Target, CarD C-terminal domain-containing protein from Clostridium: MRKIISKGYMTSLINDMTNMETLWIDDEKTRNKQFKTMLKSGKCEDLIKLIFNKRYSKSISKKLNKADKEIIKEAERLLNEEFAVILNISPNEVNSYISSQIS

Starting antibody Fv, numbered sequentially along each chain: VH: QVQLQQSGPELVRPGVSVKISCKGSGYTFTKYAIHWVKQSHAKSLEWIGVFFTNIDDTNYNQKFKGRATMTVDKSSSTAYMELARLTSEDSAIYYCARGLTIRLLELTMAYWGQGTSVTVSS VL: DIVLTQSPASLAVSLGQRATISCRASESVDEDFFSWLNWFQQKPGQPPKLLISAGSKRASGVPARFIGSGSGTDFSLNIHPVEEDDTAMYFCQQIDNQPLTFGGGTKLEIK

A model of the two together, with the target as the first chain:
Amino acid sequence: MRKIISKGYMTSLINDMTNMETLWIDDEKTRNKQFKTMLKSGKCEDLIKLIFNKRYSKSISKKLNKADKEIIKEAERLLNEEFAVILNISPNEVNSYISSQIS
Amino acid sequence: QVQLQQSGPELVRPGVSVKISCKGSGYTFTKYAIHWVKQSHAKSLEWIGVFFTNIDDTNYNQKFKGRATMTVDKSSSTAYMELARLTSEDSAIYYCARGLTIRLLELTMAYWGQGTSVTVSS
Amino acid sequence: DIVLTQSPASLAVSLGQRATISCRASESVDEDFFSWLNWFQQKPGQPPKLLISAGSKRASGVPARFIGSGSGTDFSLNIHPVEEDDTAMYFCQQIDNQPLTFGGGTKLEIK
Repeated sequence: MRKIISKGYMTSLINDMTNMETLWIDDEKTRNKQFKTMLKSGKCEDLIKLIFNKRYSKSISKKLNKADKEIIKEAERLLNEEFAVILNISPNEVNSYISSQIS
Repeated sequence: QVQLQQSGPELVRPGVSVKISCKGSGYTFTKYAIHWVKQSHAKSLEWIGVFFTNIDDTNYNQKFKGRATMTVDKSSSTAYMELARLTSEDSAIYYCARGLTIRLLELTMAYWGQGTSVTVSS
Repeated sequence: DIVLTQSPASLAVSLGQRATISCRASESVDEDFFSWLNWFQQKPGQPPKLLISAGSKRASGVPARFIGSGSGTDFSLNIHPVEEDDTAMYFCQQIDNQPLTFGGGTKLEIK
């Protein structure tokens, strides 16, 4: 189990979310390989970028396959669990907290 | 410094087409999405569509699909929007706009051209 | 299509007071960590200028007196204190679902 990031670092990630640039790979095999690598890293930056690929695919009207969706869903779970521990709140409250901090 | 320079005003008769240009400068043209927006005399804003220059793909508002055609010339960093079969209801100011970021906020129109007035008269 | 309803259609506010502009969406524009709702200012003869993105994040160079708030279907733009330069049209826009749509606009006048 890797170390949980500091609250200060979490705060910096939240403040920088709207400026993050994410990678979209159109080739399905290459994209899935990259997604697996990012999920295995477990870094919060990589988890956030995985989640934002869901948004990007919607923006360009491209479908994610089942494997991609499962990886992104796991990224969401892992990020919410880590932030919930840092904040001492329930994982299902993490998105509301993040939204309140972006303004 | 990001700038979008649009072509000049157009006065046209009903039934013809108009092609508006939008030249981007001060940024990497091929990385950012270009949107087209219509503003009618009632001041309402309507999204025409977006050209995703990084993947050479488009999404159109269904209201304009089949009449509006968005293209780009990457070598001149210029986007185009052609609107066919014009009627008086197409008389408006047409804007191009660039997305704020490459991917997450590419649909947030942060940088706007000066607008191109199109007048359709009989 | 997501319909955005702005109110009021116009308002006049005394210099230094608070202006509040409402935007109601026909369905939620929240996804993930963001409310996918933008605010624009448009002065006569000019293109729209982005004020607020993601529901509440001020664009670069926008004064702190512009505050976007709300979530789901109900959003507001507050301007406090209003200044002479704030006379303009204000539009909300959603980017959650395509087609992207704008509110009908609110005209703000400073007295």

All structures and binding effects described here were computed, and it would take experiments to confirm them.

## Design 1

Heavy-chain F52P and L104Y made predicted affinity much lower. In CDR-H2, F52 had rested against target I60, while L104 in CDR-H3 had contacted target T18, F52 and R55. The mutant could not be placed reliably on the target. Proline may have distorted its loop, or tyrosine may have been too bulky.

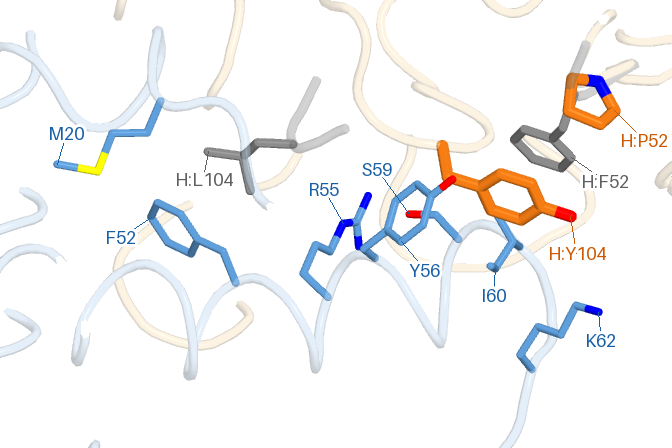
Heavy-chain F52P and L104Y laid onto the parent pose near target F52, R55 and I60, with old side chains gray, new ones orange and target residues blue. In every panel, a dashed line is a polar contact in that particular model; some don't hold up in repeat predictions, and the text doesn't count them.

## Design 2

With heavy-chain N59T and light-chain Q98D, predicted binding was sharply reduced. Both original amides had hydrogen-bonded to the backbone of target S59, and N59 also to target S61. No dependable complex emerged, perhaps because the shorter replacements could not reach these partners.

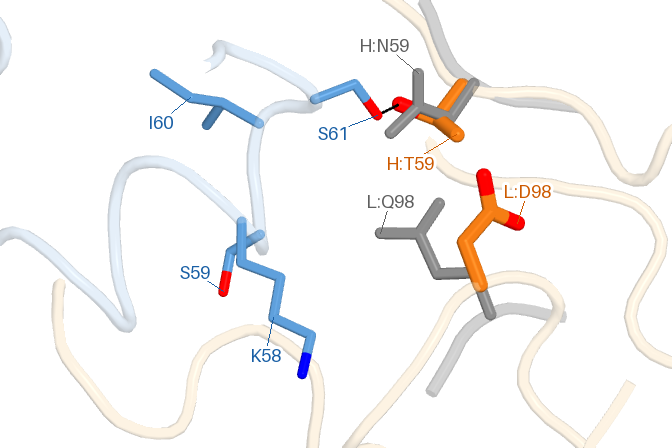
Heavy-chain N59T and light-chain Q98D near target S59 and S61.

## Design 3

Light-chain I95T and Q98E, both in CDR-L3, lowered predicted affinity. T95 kept the backbone hydrogen bond to target R55 and added another, but light-chain E31 and D96 lost their salt bridges to that arginine. E98 lost the bond to the target S59 backbone, plausibly because a carboxylate cannot donate a hydrogen bond as an amide can.

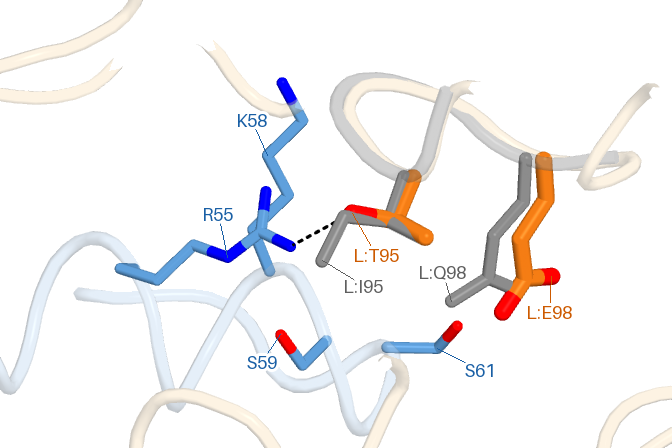
Light-chain I95T and Q98E beside target R55, S59 and S61.

## Design 4

Predicted binding was essentially unchanged by light-chain S56T and I95V, and neither was kept. Position 56 in CDR-L2 still only grazed the target near S103. Position 95 bonded to target R55 through its backbone, which valine could do as well as isoleucine.

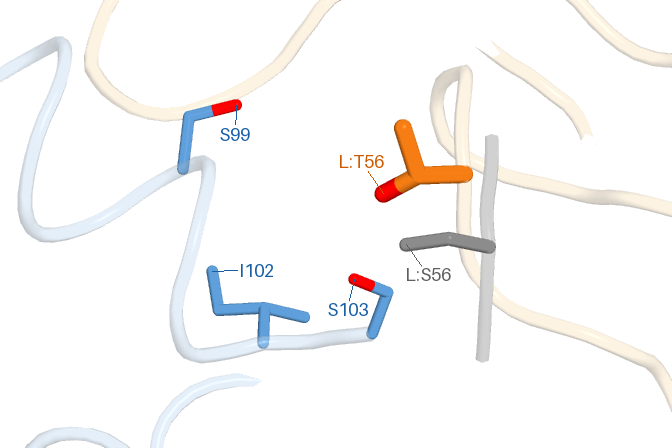
Light-chain S56T near target I102 and S103.

## Design 5

Heavy-chain F52L with light-chain S56A reduced predicted binding. Leucine still met target I60, but heavy-chain N59 lost its bond to the target S59 backbone, suggesting that the ring had helped position nearby residues. A56, like serine, made little contact.

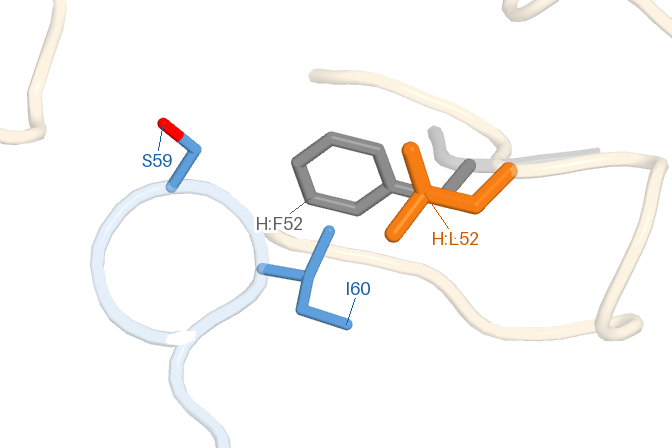
Heavy-chain F52L beside target S59 and I60.

## Design 6

Light-chain S56R and D96N gave higher predicted affinity, and this became the parent sequence. Where serine had hardly reached the target, the long arginine lay against target S100 and I102 and hydrogen-bonded to the S99 backbone. N96 gave up the salt bridges to target R55 and K58 but remained hydrogen-bonded to both. Light-chain F33 also gained contact with target L79. The added contacts may explain the gain, though neither mutation was tested alone.

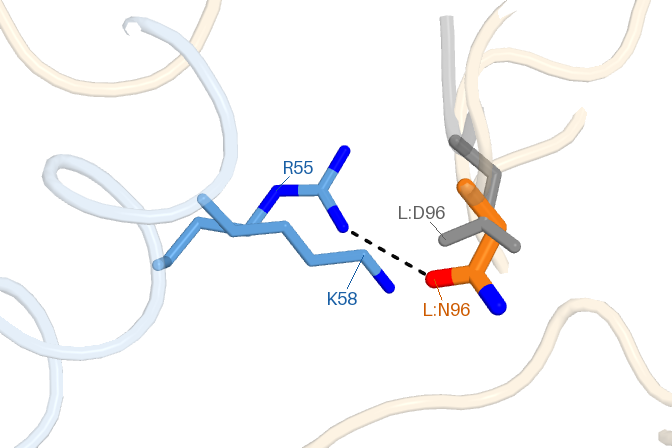
Light-chain D96N beside target R55 and K58.

## Design 7

Predicted affinity was far lower with heavy-chain I55L and L107R. L55 preserved the contact with target I60. R107 kept leucine's contact with target S59 and added a hydrogen bond, but brought a positive charge close to target R55. Repulsion could explain why heavy-chain L104 lost contact with that arginine, and heavy-chain N54 and E106 with target Y56.

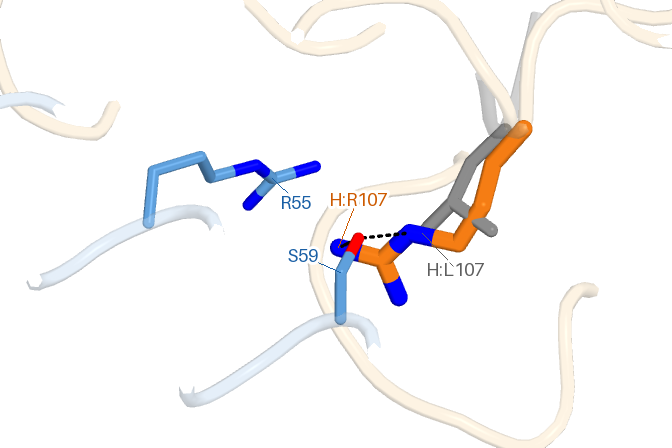
Heavy-chain L107R near target R55 and S59.

## Design 8

Heavy-chain R103D and E106Y, both in CDR-H3, reduced predicted binding. In the parent sequence, R103 only brushed target E21, T22 and Y56, whereas aspartate sat against them and hydrogen-bonded to T22. Y106 extended glutamate's contact with target Y56 to S59 and I60. These richer contacts did not explain the decline.

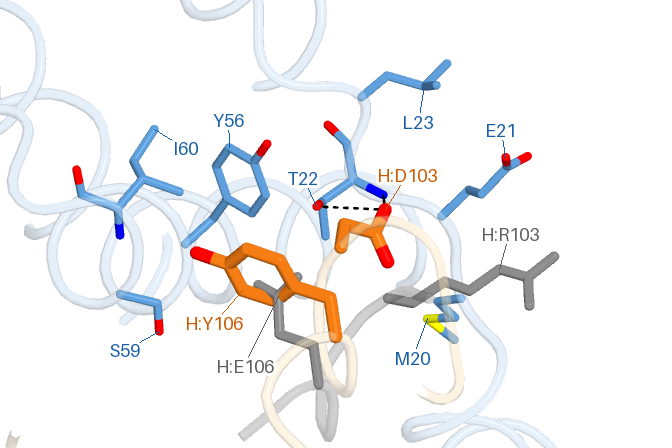
Heavy-chain R103D and E106Y near target E21, T22, Y56, S59 and I60.

## Design 9

Heavy-chain I55R and N59S caused a large drop in predicted affinity. The arginine still touched target I60, though a charged group was probably a poor partner for it. The serine held on to target S61 but missed the target S59 backbone. Heavy-chain N54 and E106 also lost target Y56, and light-chain R56 lost its bond to target S99.

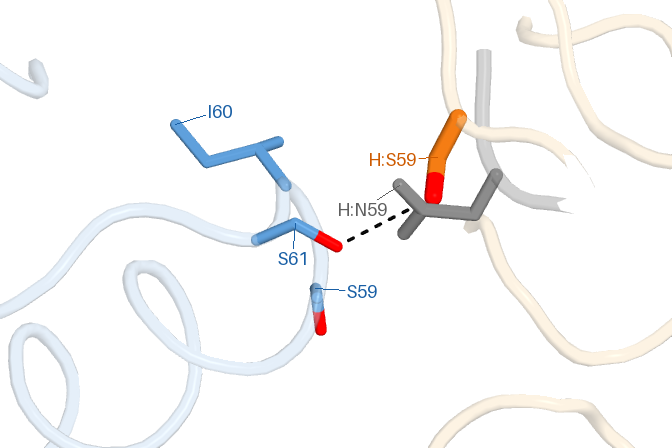
Heavy-chain N59S beside target S59, I60 and S61.

## Design 10

After heavy-chain F52Q and light-chain S35H, predicted binding was reduced. Glutamine traded the hydrophobic contact with target I60 for a hydrogen bond to the target S59 backbone, apparently a poor exchange. Position 35 stayed marginal to target S99. Heavy-chain I102 gained target E21, but contacts with target R55, Y56 and S99 were lost elsewhere.

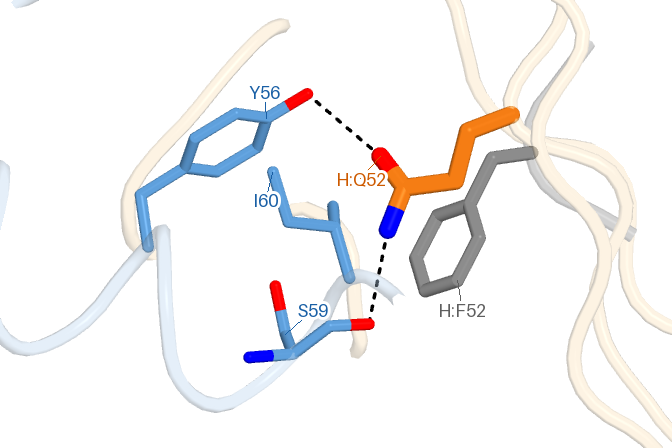
Heavy-chain F52Q near target Y56, S59 and I60.

## Design 11

The pairing of heavy-chain F52G and light-chain E31Q had lower predicted affinity. Glycine left no side chain to cover target I60. In CDR-L1, the neutral Q31 replaced salt bridges to target R55 and K58 with a hydrogen bond to R55. Either loss could have mattered, as could shifted CDR-L2 contacts at the target's C-terminus.

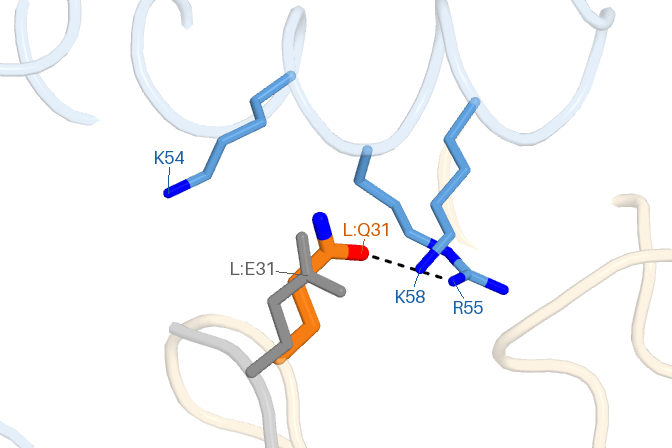
Light-chain E31Q near target K54, R55 and K58.

## Design 12

Heavy-chain R103H and light-chain K57L left predicted binding about the same, so the parent sequence stood. Histidine fitted more closely than arginine against target E21, T22 and Y56, bonding to the T22 backbone. Leucine, however, loosened lysine's contacts with target I102 and S103. The two effects may have cancelled.

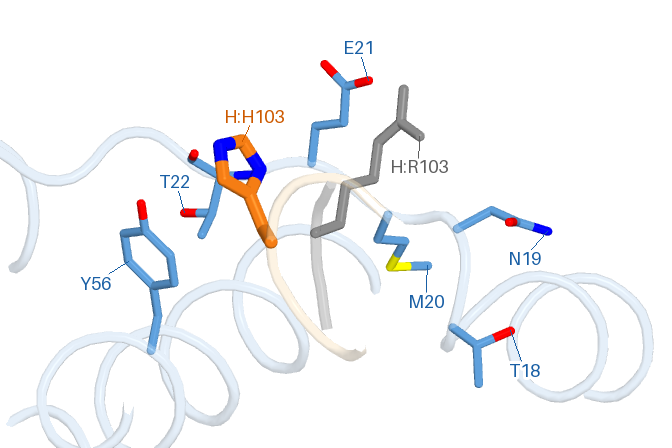
Heavy-chain R103H near target E21, T22 and Y56.

## Design 13

Predicted binding improved with heavy-chain R103E and L105F, and both were carried forward. Unlike the loosely placed arginine, E103 lay against target T22 and Y56 and hydrogen-bonded to T22. F105 kept leucine's contact with target T18, possibly covering it better. Light-chain R56 and N96 lost backbone-mediated bonds to target S99 and R55, respectively. Since D103 had bonded similarly in design 8, the T22 bonds alone seemed an insufficient explanation.

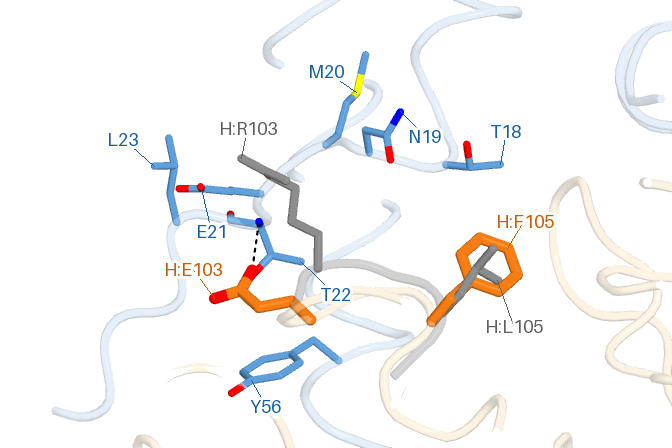
Heavy-chain R103E and L105F near target T18, T22 and Y56.

## Design 14

Heavy-chain D57Y and light-chain Q98Y produced no clear change in predicted affinity and were not retained. Aspartate had only skimmed target K62, while Y57 reached target I60 and bonded to S61. Y98 kept the bond to the target S59 backbone and leaned on that residue. Meanwhile, heavy-chain N59 lost its hydrogen bonds and heavy-chain L107 left target S59, so the tyrosines seemed mostly to displace existing contacts.

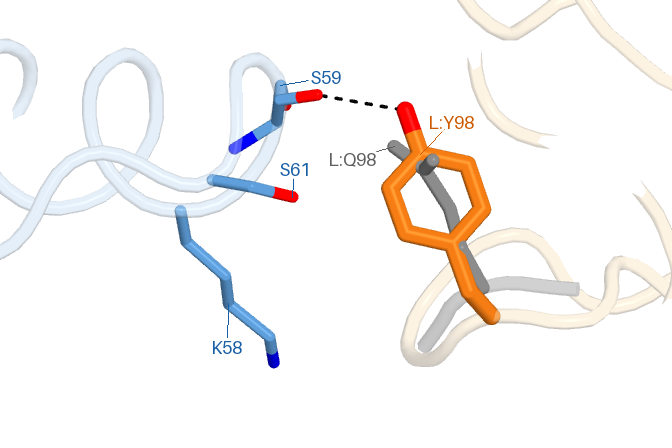
Light-chain Q98Y near target K58, S59 and S61.

## Design 15

With heavy-chain E103Y and light-chain Q98K, predicted affinity was higher, making this the new parent sequence. Tyrosine gave up the hydrogen bonds to target T22 but lay across T22, L23 and Y56, a patch suited to an aromatic ring. Lysine, a flexible donor, kept the bond to the target S59 backbone and added one to S61. Heavy-chain E106 gained a bond to target S59 as heavy-chain N59 lost its own. Either mutation could have driven the gain.

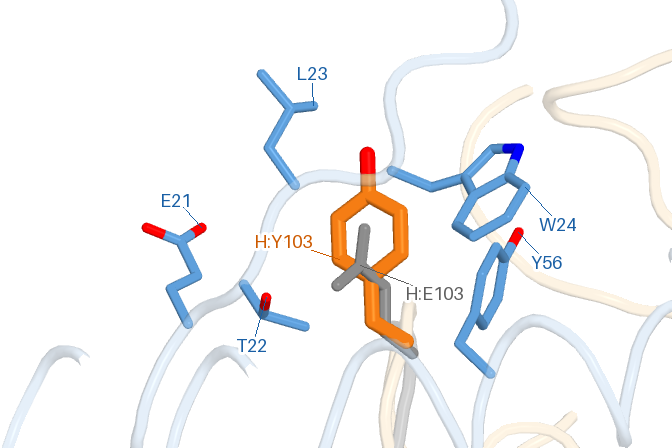
Heavy-chain E103Y beside target T22, L23 and Y56.

## Design 16

Heavy-chain L104I and F105L reduced predicted binding. I104 kept the contact with target F52 and added T18, which L105 still touched but light-chain K57 no longer did. The contacts offered no clear explanation, although the result was consistent with a preference for the larger ring at 105.

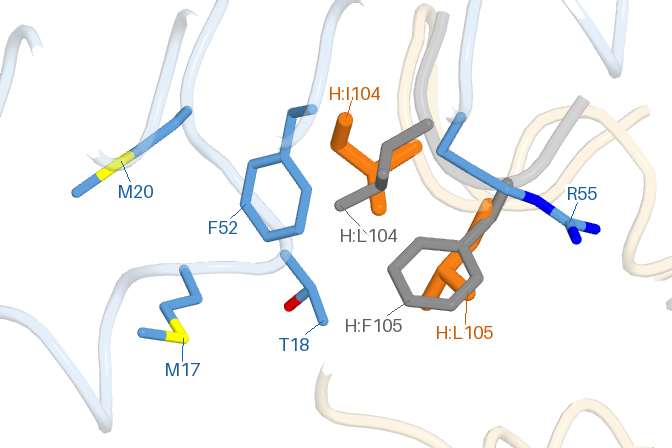
Heavy-chain L104I and F105L near target T18 and F52.

## What the predictions favored

Design 15 was the best overall, with a confidently modelled interface and much higher predicted affinity than the start. It carried heavy-chain R103Y and L105F plus light-chain S56R, D96N and Q98K.

Final sequence: VH: QVQLQQSGPELVRPGVSVKISCKGSGYTFTKYAIHWVKQSHAKSLEWIGVFFTNIDDTNYNQKFKGRATMTVDKSSSTAYMELARLTSEDSAIYYCARGLTIYLFELTMAYWGQGTSVTVSS VL: DIVLTQSPASLAVSLGQRATISCRASESVDEDFFSWLNWFQQKPGQPPKLLISAGRKRASGVPARFIGSGSGTDFSLNIHPVEEDDTAMYFCQQINNKPLTFGGGTKLEIK

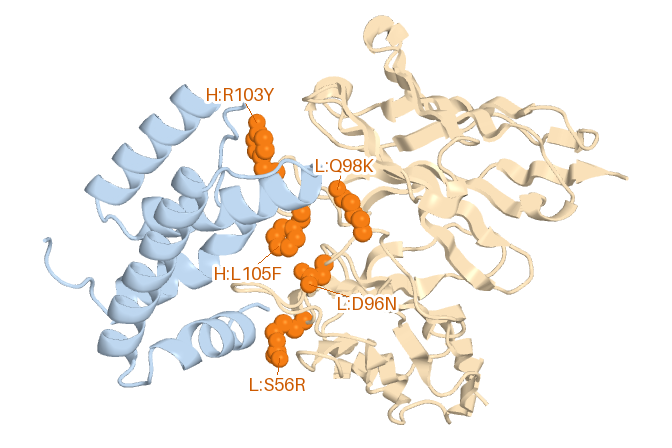
The final complex, with the target pale blue, the binder pale orange and side chains differing from the start shown as orange spheres.

Because mutations came in pairs, each positional preference remained an inference. On the heavy chain, the predictions favored hydrophobic F52 and I55 against target I60, with N54 bonding to target Y56 and N59 to target S61. In CDR-H3 they favored aromatics at 103 and 105, over target T22, L23, Y56 and T18, and leucines at 104 and 107.

On the light chain, F33 and F34, never varied, covered the largely hydrophobic surface around target F52. Target K54, R55 and K58 were met by acidic E31 and D32, the amides N96 and N97, and the backbone at 95. The predictions also favored long side chains at 56 and 57 to reach the target's C-terminus, and a hydrogen-bond donor at 98 for the target S59 backbone.

The changes to avoid, judging from designs with lower predicted affinity, were replacing heavy-chain F52, shortening heavy-chain N59, putting arginine at heavy-chain 55 or 107, neutralizing light-chain E31 and placing an acid at light-chain 98.